# Fitting a nanobody to a CdiI immunity protein

Near the N-terminus of a CdiI immunity protein domain-containing protein from Cytophagales, a helix presents a glutamate. This protein is our target, and the starting nanobody surrounds that acidic side chain with two arginines, a tyrosine and a phenylalanine.

Target sequence: MSLEEQHPSLFQFFAGYFPEADLDGLTDVEVVADFKKKNPQQVVQETQTALKKIPKEDSVLQEIANEANRYFETTEDAWQWVQMIRVELEK

Starting nanobody: EVQLVESGGGLVQPGGSLRLSCVGSGRSFDPKSVGWYRQAPGQEPEFLARIKRGGRERYADSVKGRFTISRDLAKSTVYLQMDYLKPEDTAVYYCNAIGAGEGFNAWGQGTQVTVSS

Predicted complex (target, then binder):
């Protein structure tokens, strides 16, 4: 079951904003800032809520990484990255 | 600003077919992907299908085999062919474009599909 099927709001966030960020000259932190600037607060809050509910499970973390075009060697590395994104989204 | 306009919804009997259209417009409409969702009253939105710029398609398990996504690049149009329609398919259908300029996702206004005798 795809990320989009399981977590539509997270798909919109990760697949919409992250895959080519380095070609646009953006860091991950800047991508999060751009998302918060371009979207209504309700959408941002919905994304925050969905991200808080993500379990530390390799299947969902690998789907997130895949949609964002990011690569992590371990589940722990992917988890730490997702937690960093969540913290940035909440600032 | 990118705009998406859905059309082709309507009333159809169970077992029937409909083809929905999503026409994209705007200065540089060139999305990374376009997909379809639906929402029935009192329910959460449900993903149905997506087609990427390269032509690869993805379907939700609930509609695989009955729904087909396709596109006409010359017309900036994405289609959803819906076959063997059931009353449970009754919903407002929305198209969504990812990466449609400016790095912002775009949504259409929706088109109503009603499957009833």
């Amino acid at each position: 079951m795809s990320l989009e099927e399981q977590h539509p709001s997270l798909f919109q966030f990760f697949a919409g904003y992250f895959p080519e960020a380095d070609l646009d000259g953006l860091t991950d932190v800047e991508v999060v800032a751009d998302f918060k600037k371009k979207n209504p607060q309700q959408v941002v809050q919905e994304t925050q809520t969905a991200l808080k509910k993500i379990p530390k499970e390799d299947s969902v973390l690998q789907e997130i990484a895949n949609e964002a075009n990011r690569y992590f060697e371990t589940t722990e590395d992917a988890w730490q990255w997702v937690q960093m994104i969540r913290v940035e989204l909440e600032k | 600003e990118v705009q998406l306009v859905e059309s082709g919804g309507g009333l159809v009997q169970p077992g029937g077919s409909l083809r929905l259209s999503c026409v994209g417009s705007g200065r540089s409409f060139d999305p990374k992907s376009v997909g379809w969702y639906r929402q029935a009253p009192g329910q959460e939105p449900e993903f149905l299908a997506r087609i990427k710029r390269g032509g690869r398609e993805r379907y939700a398990d609930s509609v695989k085999g009955r729904f087909t996504i396709s596109r006409d690049l010359a017309k900036s149009t994405v289609y959803l062919q819906m076959d063997y329609l059931k009353p449970e398919d009754t919903a407002v259908y929305y198209c969504n474009a990812i990466g449609a300029g400016e790095g912002f996702n775009a949504w259409g206004q929706g088109t109503q599909v009603t499957v009833s005798s």

Every structure and effect here comes from computer prediction rather than experiment. Numbering is sequential along each chain, not by an antibody scheme. Each variant is compared with the parent sequence, the best design up to that point.

## I98L

Problem: What happens when isoleucine becomes leucine in the nanobody's CDR3?

Solution: I98L is predicted to strengthen binding. Leu98 keeps the contacts with target Phe11 and Gly16 and adds Ala15, so its shape probably fits this nonpolar helical patch better. The mutation is carried forward.

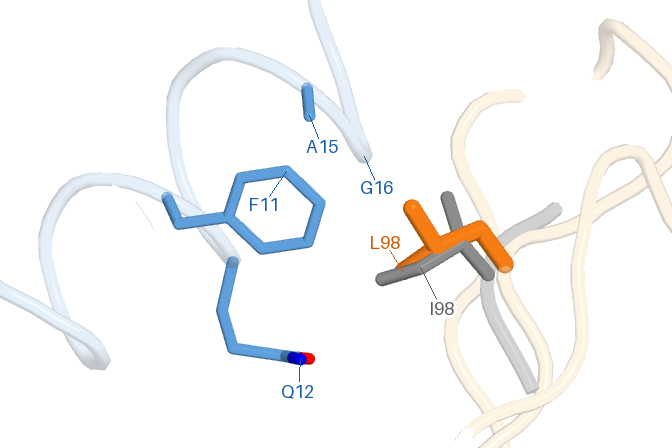
I98L with target Phe11, Gln12, Ala15 and Gly16; close-ups show old side chains in gray, new ones in orange and target residues in blue. Here and below, any dashes link polar atoms that lie close in one sampled model; only those that persist from model to model count as bonds in the text.

## G101R+N105V

Problem: How does CDR3 take an arginine and a valine together?

Solution: The pair is predicted to strengthen binding and joins the parent sequence. Gly101 had no lasting contact, whereas Arg101 lies against target Glu20 and Leu23, hydrogen-bonds to the Leu23 backbone and forms a salt bridge with Asp24. Val105 trades asparagine's hydrogen bonds to target Gln12 for packing against Gln12 and Tyr17.

Nanobody residues 102, 103 and 104 also gain backbone hydrogen bonds to target Asp24, Lys38 and Gly16, respectively. Neither mutation can be credited alone.

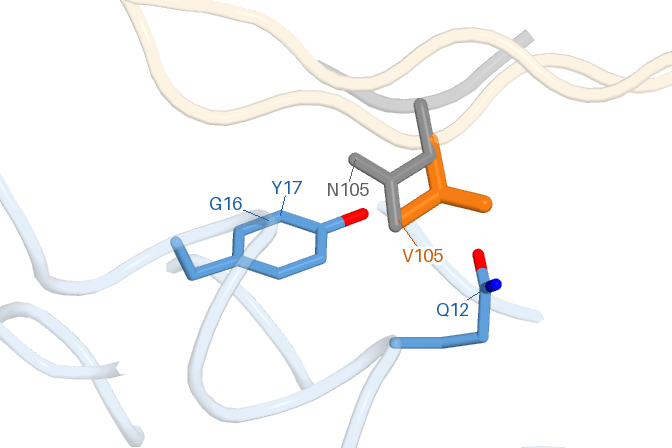
N105V with target Gln12, Gly16 and Tyr17.

## G99Q

Problem: Can glutamine replace a CDR3 glycine?

Solution: G99Q is predicted to weaken binding sharply, leaving no reliable bound arrangement. Gly99 only grazes target Gly16, so contacts explain little. The loop may need glycine's small size or backbone freedom.

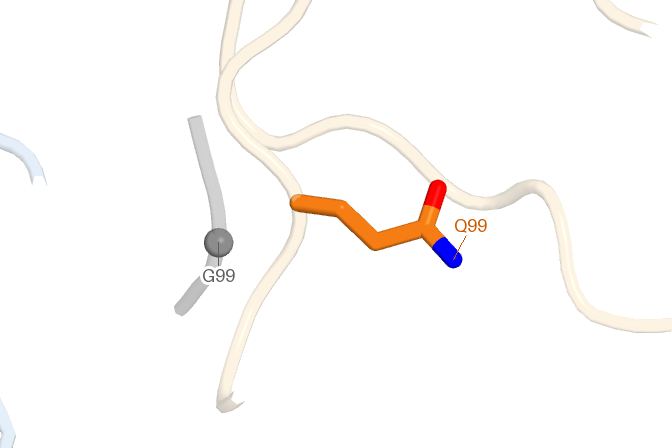
G99Q, with no target residue near enough to draw.

## N96S+A100L

Problem: What do serine and leucine do together in CDR3?

Solution: Predicted binding weakens greatly, and the complex cannot be placed with confidence. In the parent sequence, Asn96 hydrogen-bonds to target Gln12 and Ala100 brushes Glu20. Serine may be too short for that bond, but either mutation could be responsible.

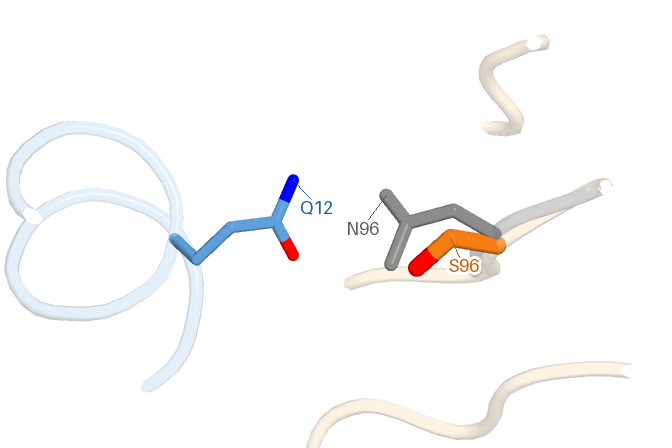
N96S, overlaid on the earlier design's pose, with target Gln12.

## R101L+F104G

Problem: How does CDR3 fare with leucine at 101 and glycine at 104?

Solution: This variant is predicted to weaken binding. Leu101 loses the arginine's hold on target Glu20, Leu23 and Asp24. Gly104 only skims target Gly16 and Tyr17, without the former backbone bond. Hydrogen bonds from nanobody Asn96, Glu102 and Gly103 also vanish, suggesting that the whole loop loosens.

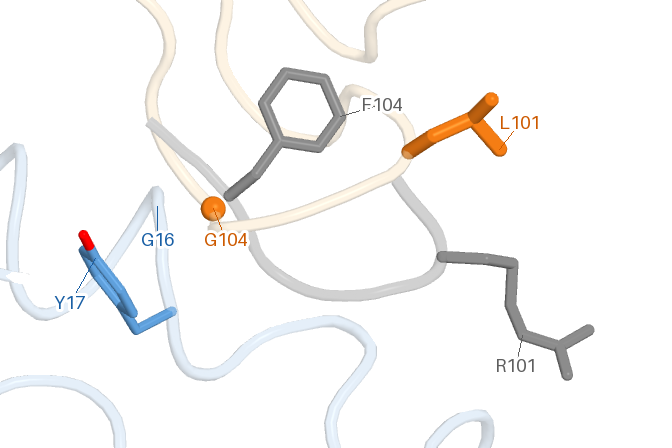
R101L+F104G with target Gly16 and Tyr17, the old binder overlaid on the new pose.

## R50A

Problem: What follows from shortening a CDR2 arginine to alanine?

Solution: R50A is predicted to weaken binding severely, and no convincing pose emerges. Arg50 forms a salt bridge with target Glu4 and rests against both Glu4 and Phe11. Alanine offers neither the charge nor the reach.

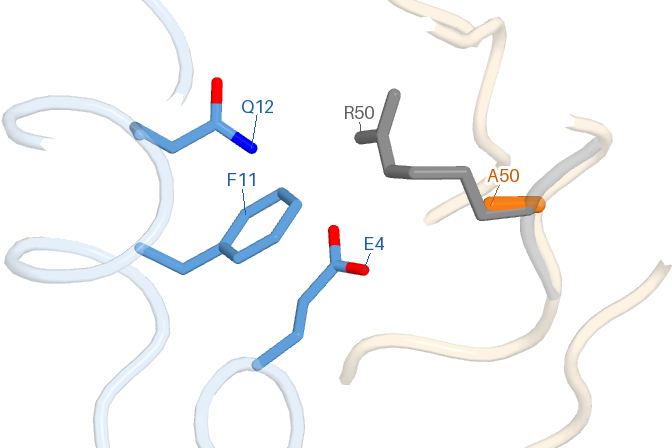
R50A, overlaid on the earlier design's pose, with target Glu4, Phe11 and Gln12.

## A100K+R101Q

Problem: Can CDR3's positive charge move back one position?

Solution: The pair is predicted to weaken binding greatly, with no dependable pose. Ala100 only brushed target Glu20, while Arg101 held Glu20, Leu23 and Asp24. Neutral glutamine cannot form the Asp24 salt bridge, a plausible cause, though the mutations are not separated.

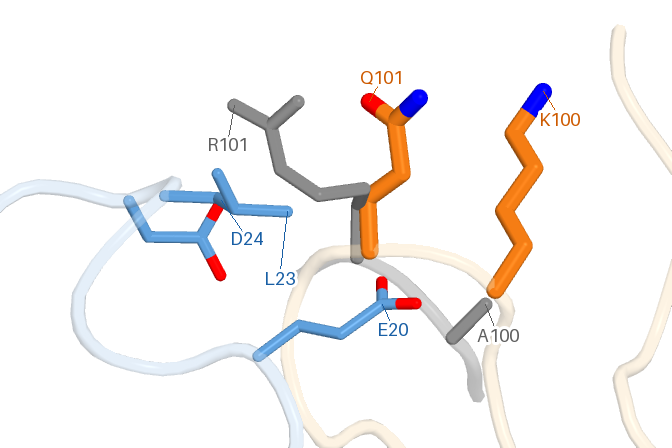
A100K+R101Q with target Glu20, Leu23 and Asp24.

## R58K+A100I

Problem: What comes of lysine in CDR2 and isoleucine in CDR3?

Solution: Binding is predicted to weaken markedly. Lys58 preserves the salt bridge to target Glu4, but Ile100 finds no stable partner. Although nanobody Lys32 gains contact with target Glu20, Arg101 lets go of target Leu23 and Glu102 loses its bond to target Asp24. Branched isoleucine may distort the loop, though R58K could contribute.

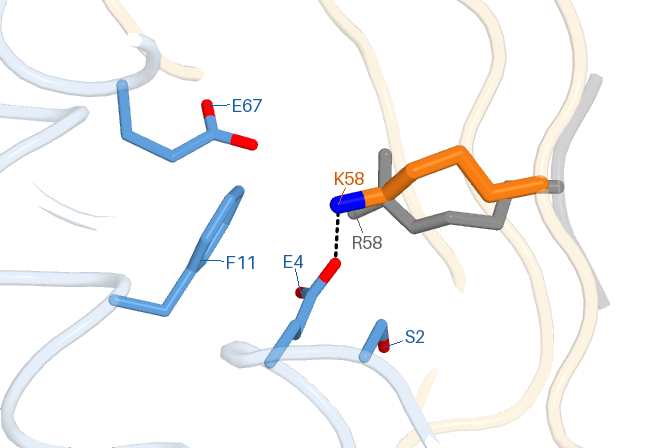
R58K with target Ser2, Glu4, Phe11 and Glu67.

## E102D

Problem: Does the length of CDR3's acidic side chain matter?

Solution: E102D leaves predicted binding about the same and is not kept. Both residues hydrogen-bond to target Asp24 through their backbone, which shortening the side chain preserves.

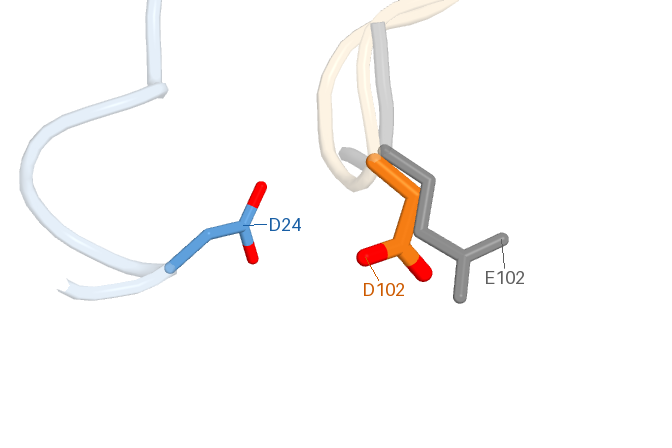
E102D with target Asp24.

## A100R

Problem: What does arginine alone do at CDR3 position 100?

Solution: Predicted binding hardly changes, so the parent sequence stays. Alanine grazed target Glu20, and arginine only grazes Pro19 and Glu20, forming no salt bridge. Size alone therefore seems not to explain the earlier losses involving this position.

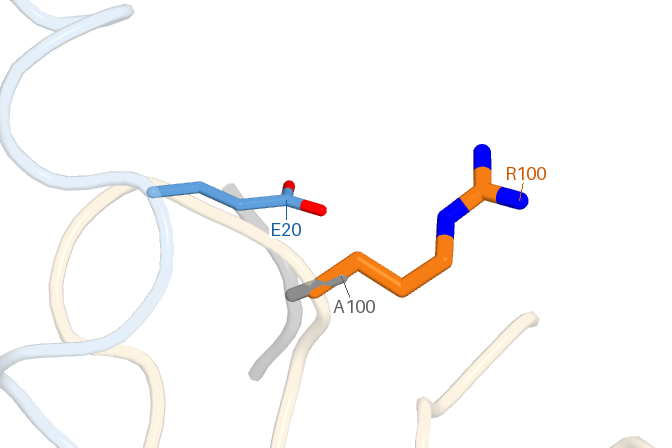
A100R with target Glu20.

## V105H

Problem: How does histidine compare with valine late in CDR3?

Solution: V105H is predicted to weaken binding substantially. His105 keeps contact with target Gln12 and Tyr17 and adds a hydrogen bond to Gln12, while nanobody Phe104 settles against target Gly16 and Tyr17. However, nanobody Tyr37 leaves target Pro8, and Arg101 leaves target Leu23. The larger ring may gain locally by unseating the wider interface.

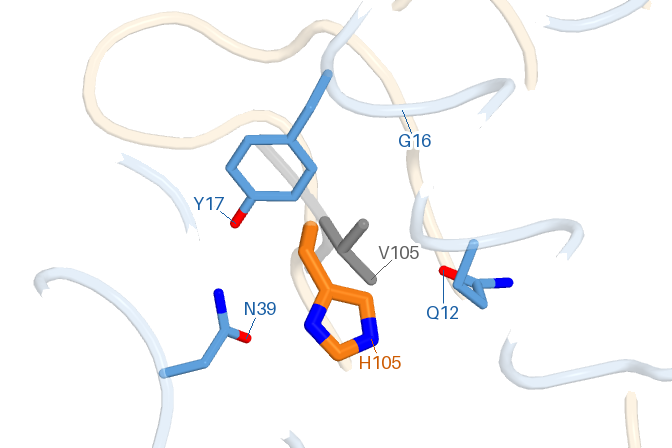
V105H with target Gln12, Gly16, Tyr17 and Asn39.

## G103E

Problem: Can glutamate stand in for CDR3's Gly103?

Solution: A steep weakening of binding is predicted. Glycine's backbone bond to target Lys38 disappears, and glutamate makes no lasting contact instead. Nanobody Arg101 and Glu102 also lose their hydrogen bonds to target Leu23 and Asp24, respectively. This turn probably depends on glycine's flexibility.

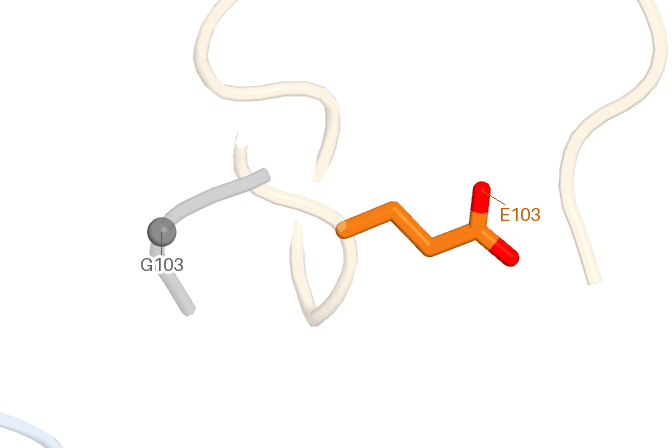
G103E, the old binder overlaid on the new pose, with no target residue near enough to draw.

## E102L

Problem: What if CDR3's glutamate becomes nonpolar?

Solution: E102L is predicted to strengthen binding and enters the parent sequence. Leu102 retains the backbone bond to target Asp24 and adds one to Lys38. Since aspartate made little difference, the benefit may come from removing negative charge near Asp24.

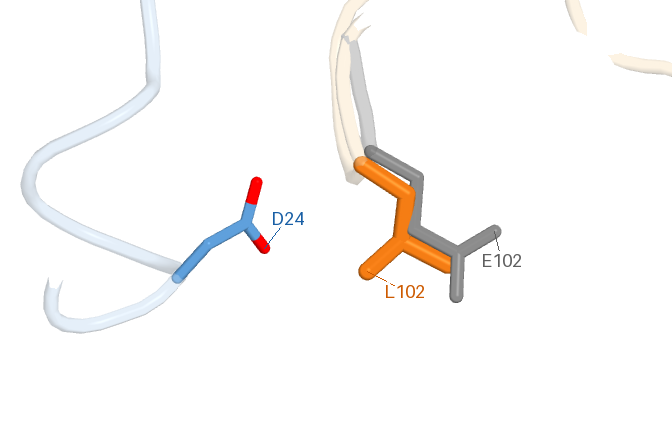
E102L with target Asp24.

## R101L

Problem: What does leucine at CDR3 position 101 do by itself?

Solution: R101L is predicted to weaken binding heavily. Arginine's salt bridge to target Asp24 and hydrogen bond to the Leu23 backbone are gone, and leucine merely brushes Glu20, Leu23 and Asp24. This isolated mutation suggests that the acidic loop calls for a long, positive side chain.

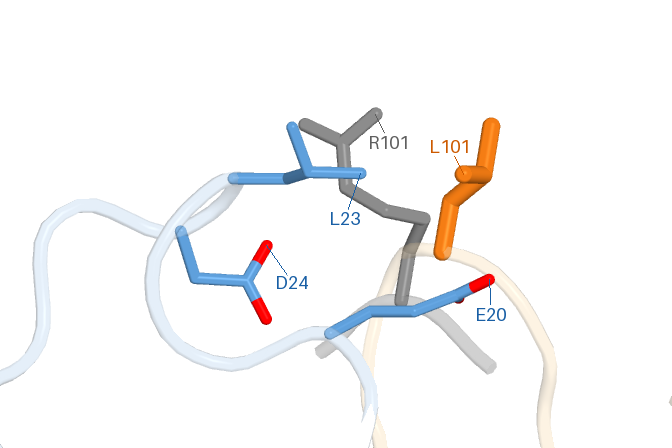
R101L with target Glu20, Leu23 and Asp24.

## R50Q

Problem: Can glutamine take over from CDR2's Arg50?

Solution: R50Q is predicted to weaken binding drastically, yielding no trustworthy pose. Arginine engaged target Glu4 and Phe11. Glutamine is longer than alanine and can hydrogen-bond, yet it also loses out, implying a need for arginine's charge, full length or both.

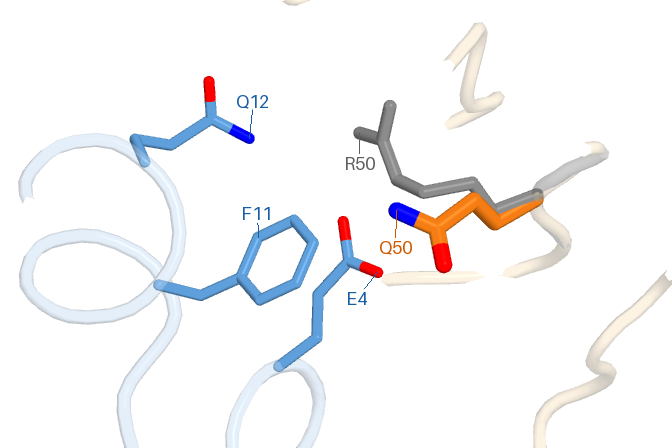
R50Q, overlaid on the earlier design's pose, with target Glu4, Phe11 and Gln12.

## R58D+A100K

Problem: What happens with aspartate in CDR2 and lysine in CDR3?

Solution: Together they are predicted to weaken binding considerably. Asp58 loses the salt bridge to target Glu4 and sits near the similarly negative Glu67. The nanobody shifts, its Lys100 pairing with target Asp24 and its Lys52 with Glu67, while Tyr37 and Arg101 release target Pro8 and Leu23, respectively. Charge repulsion is a plausible cause, though R58D is not tested alone.

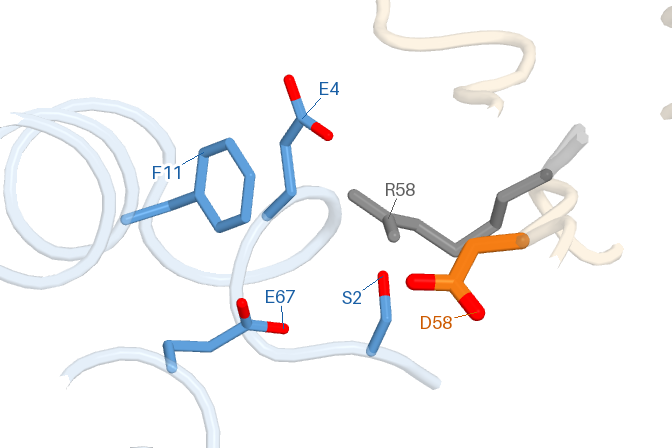
R58D with target Ser2, Glu4, Phe11 and Glu67.

## L102R

Problem: How does a positive charge fare at CDR3 position 102?

Solution: Predicted binding is essentially unchanged, and leucine stays. In place of leucine's backbone bonds, Arg102 forms salt bridges with target Asp24 and Asp34, bonds to the Tyr17 backbone and contacts Ala21. Nanobody Gly103 gains a backbone bond to target Gly16.

However, Arg102 approaches the target's positive Lys38, nanobody Leu98 leaves target Gly16, and Arg101 loses its Glu20 contact and Leu23 hydrogen bond. Gains and losses appear to cancel.

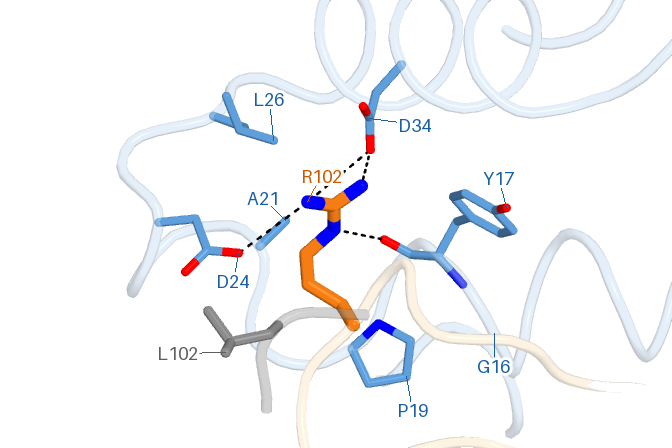
L102R with target Gly16, Tyr17, Ala21, Asp24 and Asp34, the old binder overlaid on the new pose.

## The resulting nanobody

The best design carries I98L+G101R+E102L+N105V. It is predicted to bind far more strongly than the starting nanobody, although its modelled interface is only moderately confident.

Final sequence: EVQLVESGGGLVQPGGSLRLSCVGSGRSFDPKSVGWYRQAPGQEPEFLARIKRGGRERYADSVKGRFTISRDLAKSTVYLQMDYLKPEDTAVYYCNALGARLGFVAWGQGTQVTVSS

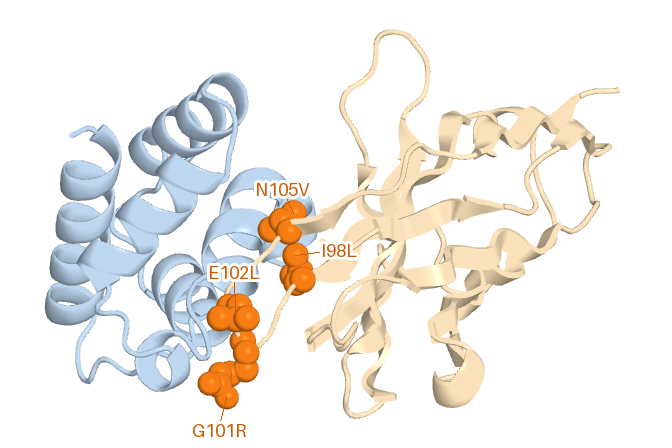
The final complex, with the target in pale blue, the nanobody in pale orange and its mutated side chains as orange spheres.

## What this target wants

The predictions favor positive charge at two acidic sites: nanobody Arg50 and Arg58 at target Glu4, and Arg101 at target Asp24. Framework Tyr37, Phe47 and Trp107 provide aromatic cover for the target helix from Glu4 to Gln12, and nanobody Asn96 hydrogen-bonds to Gln12. Between the acidic sites, modest nonpolar side chains are favored: Leu98 against target Phe11, Ala15 and Gly16, and Val105 against target Gln12 and Tyr17.

The predictions also favor glycine at nanobody positions 99 and 103, and leucine or arginine over an acidic residue at 102. They argue against neutral replacements for Arg50 or Arg101, histidine at 105, and new local contacts that cost the loop its grip on target Leu23.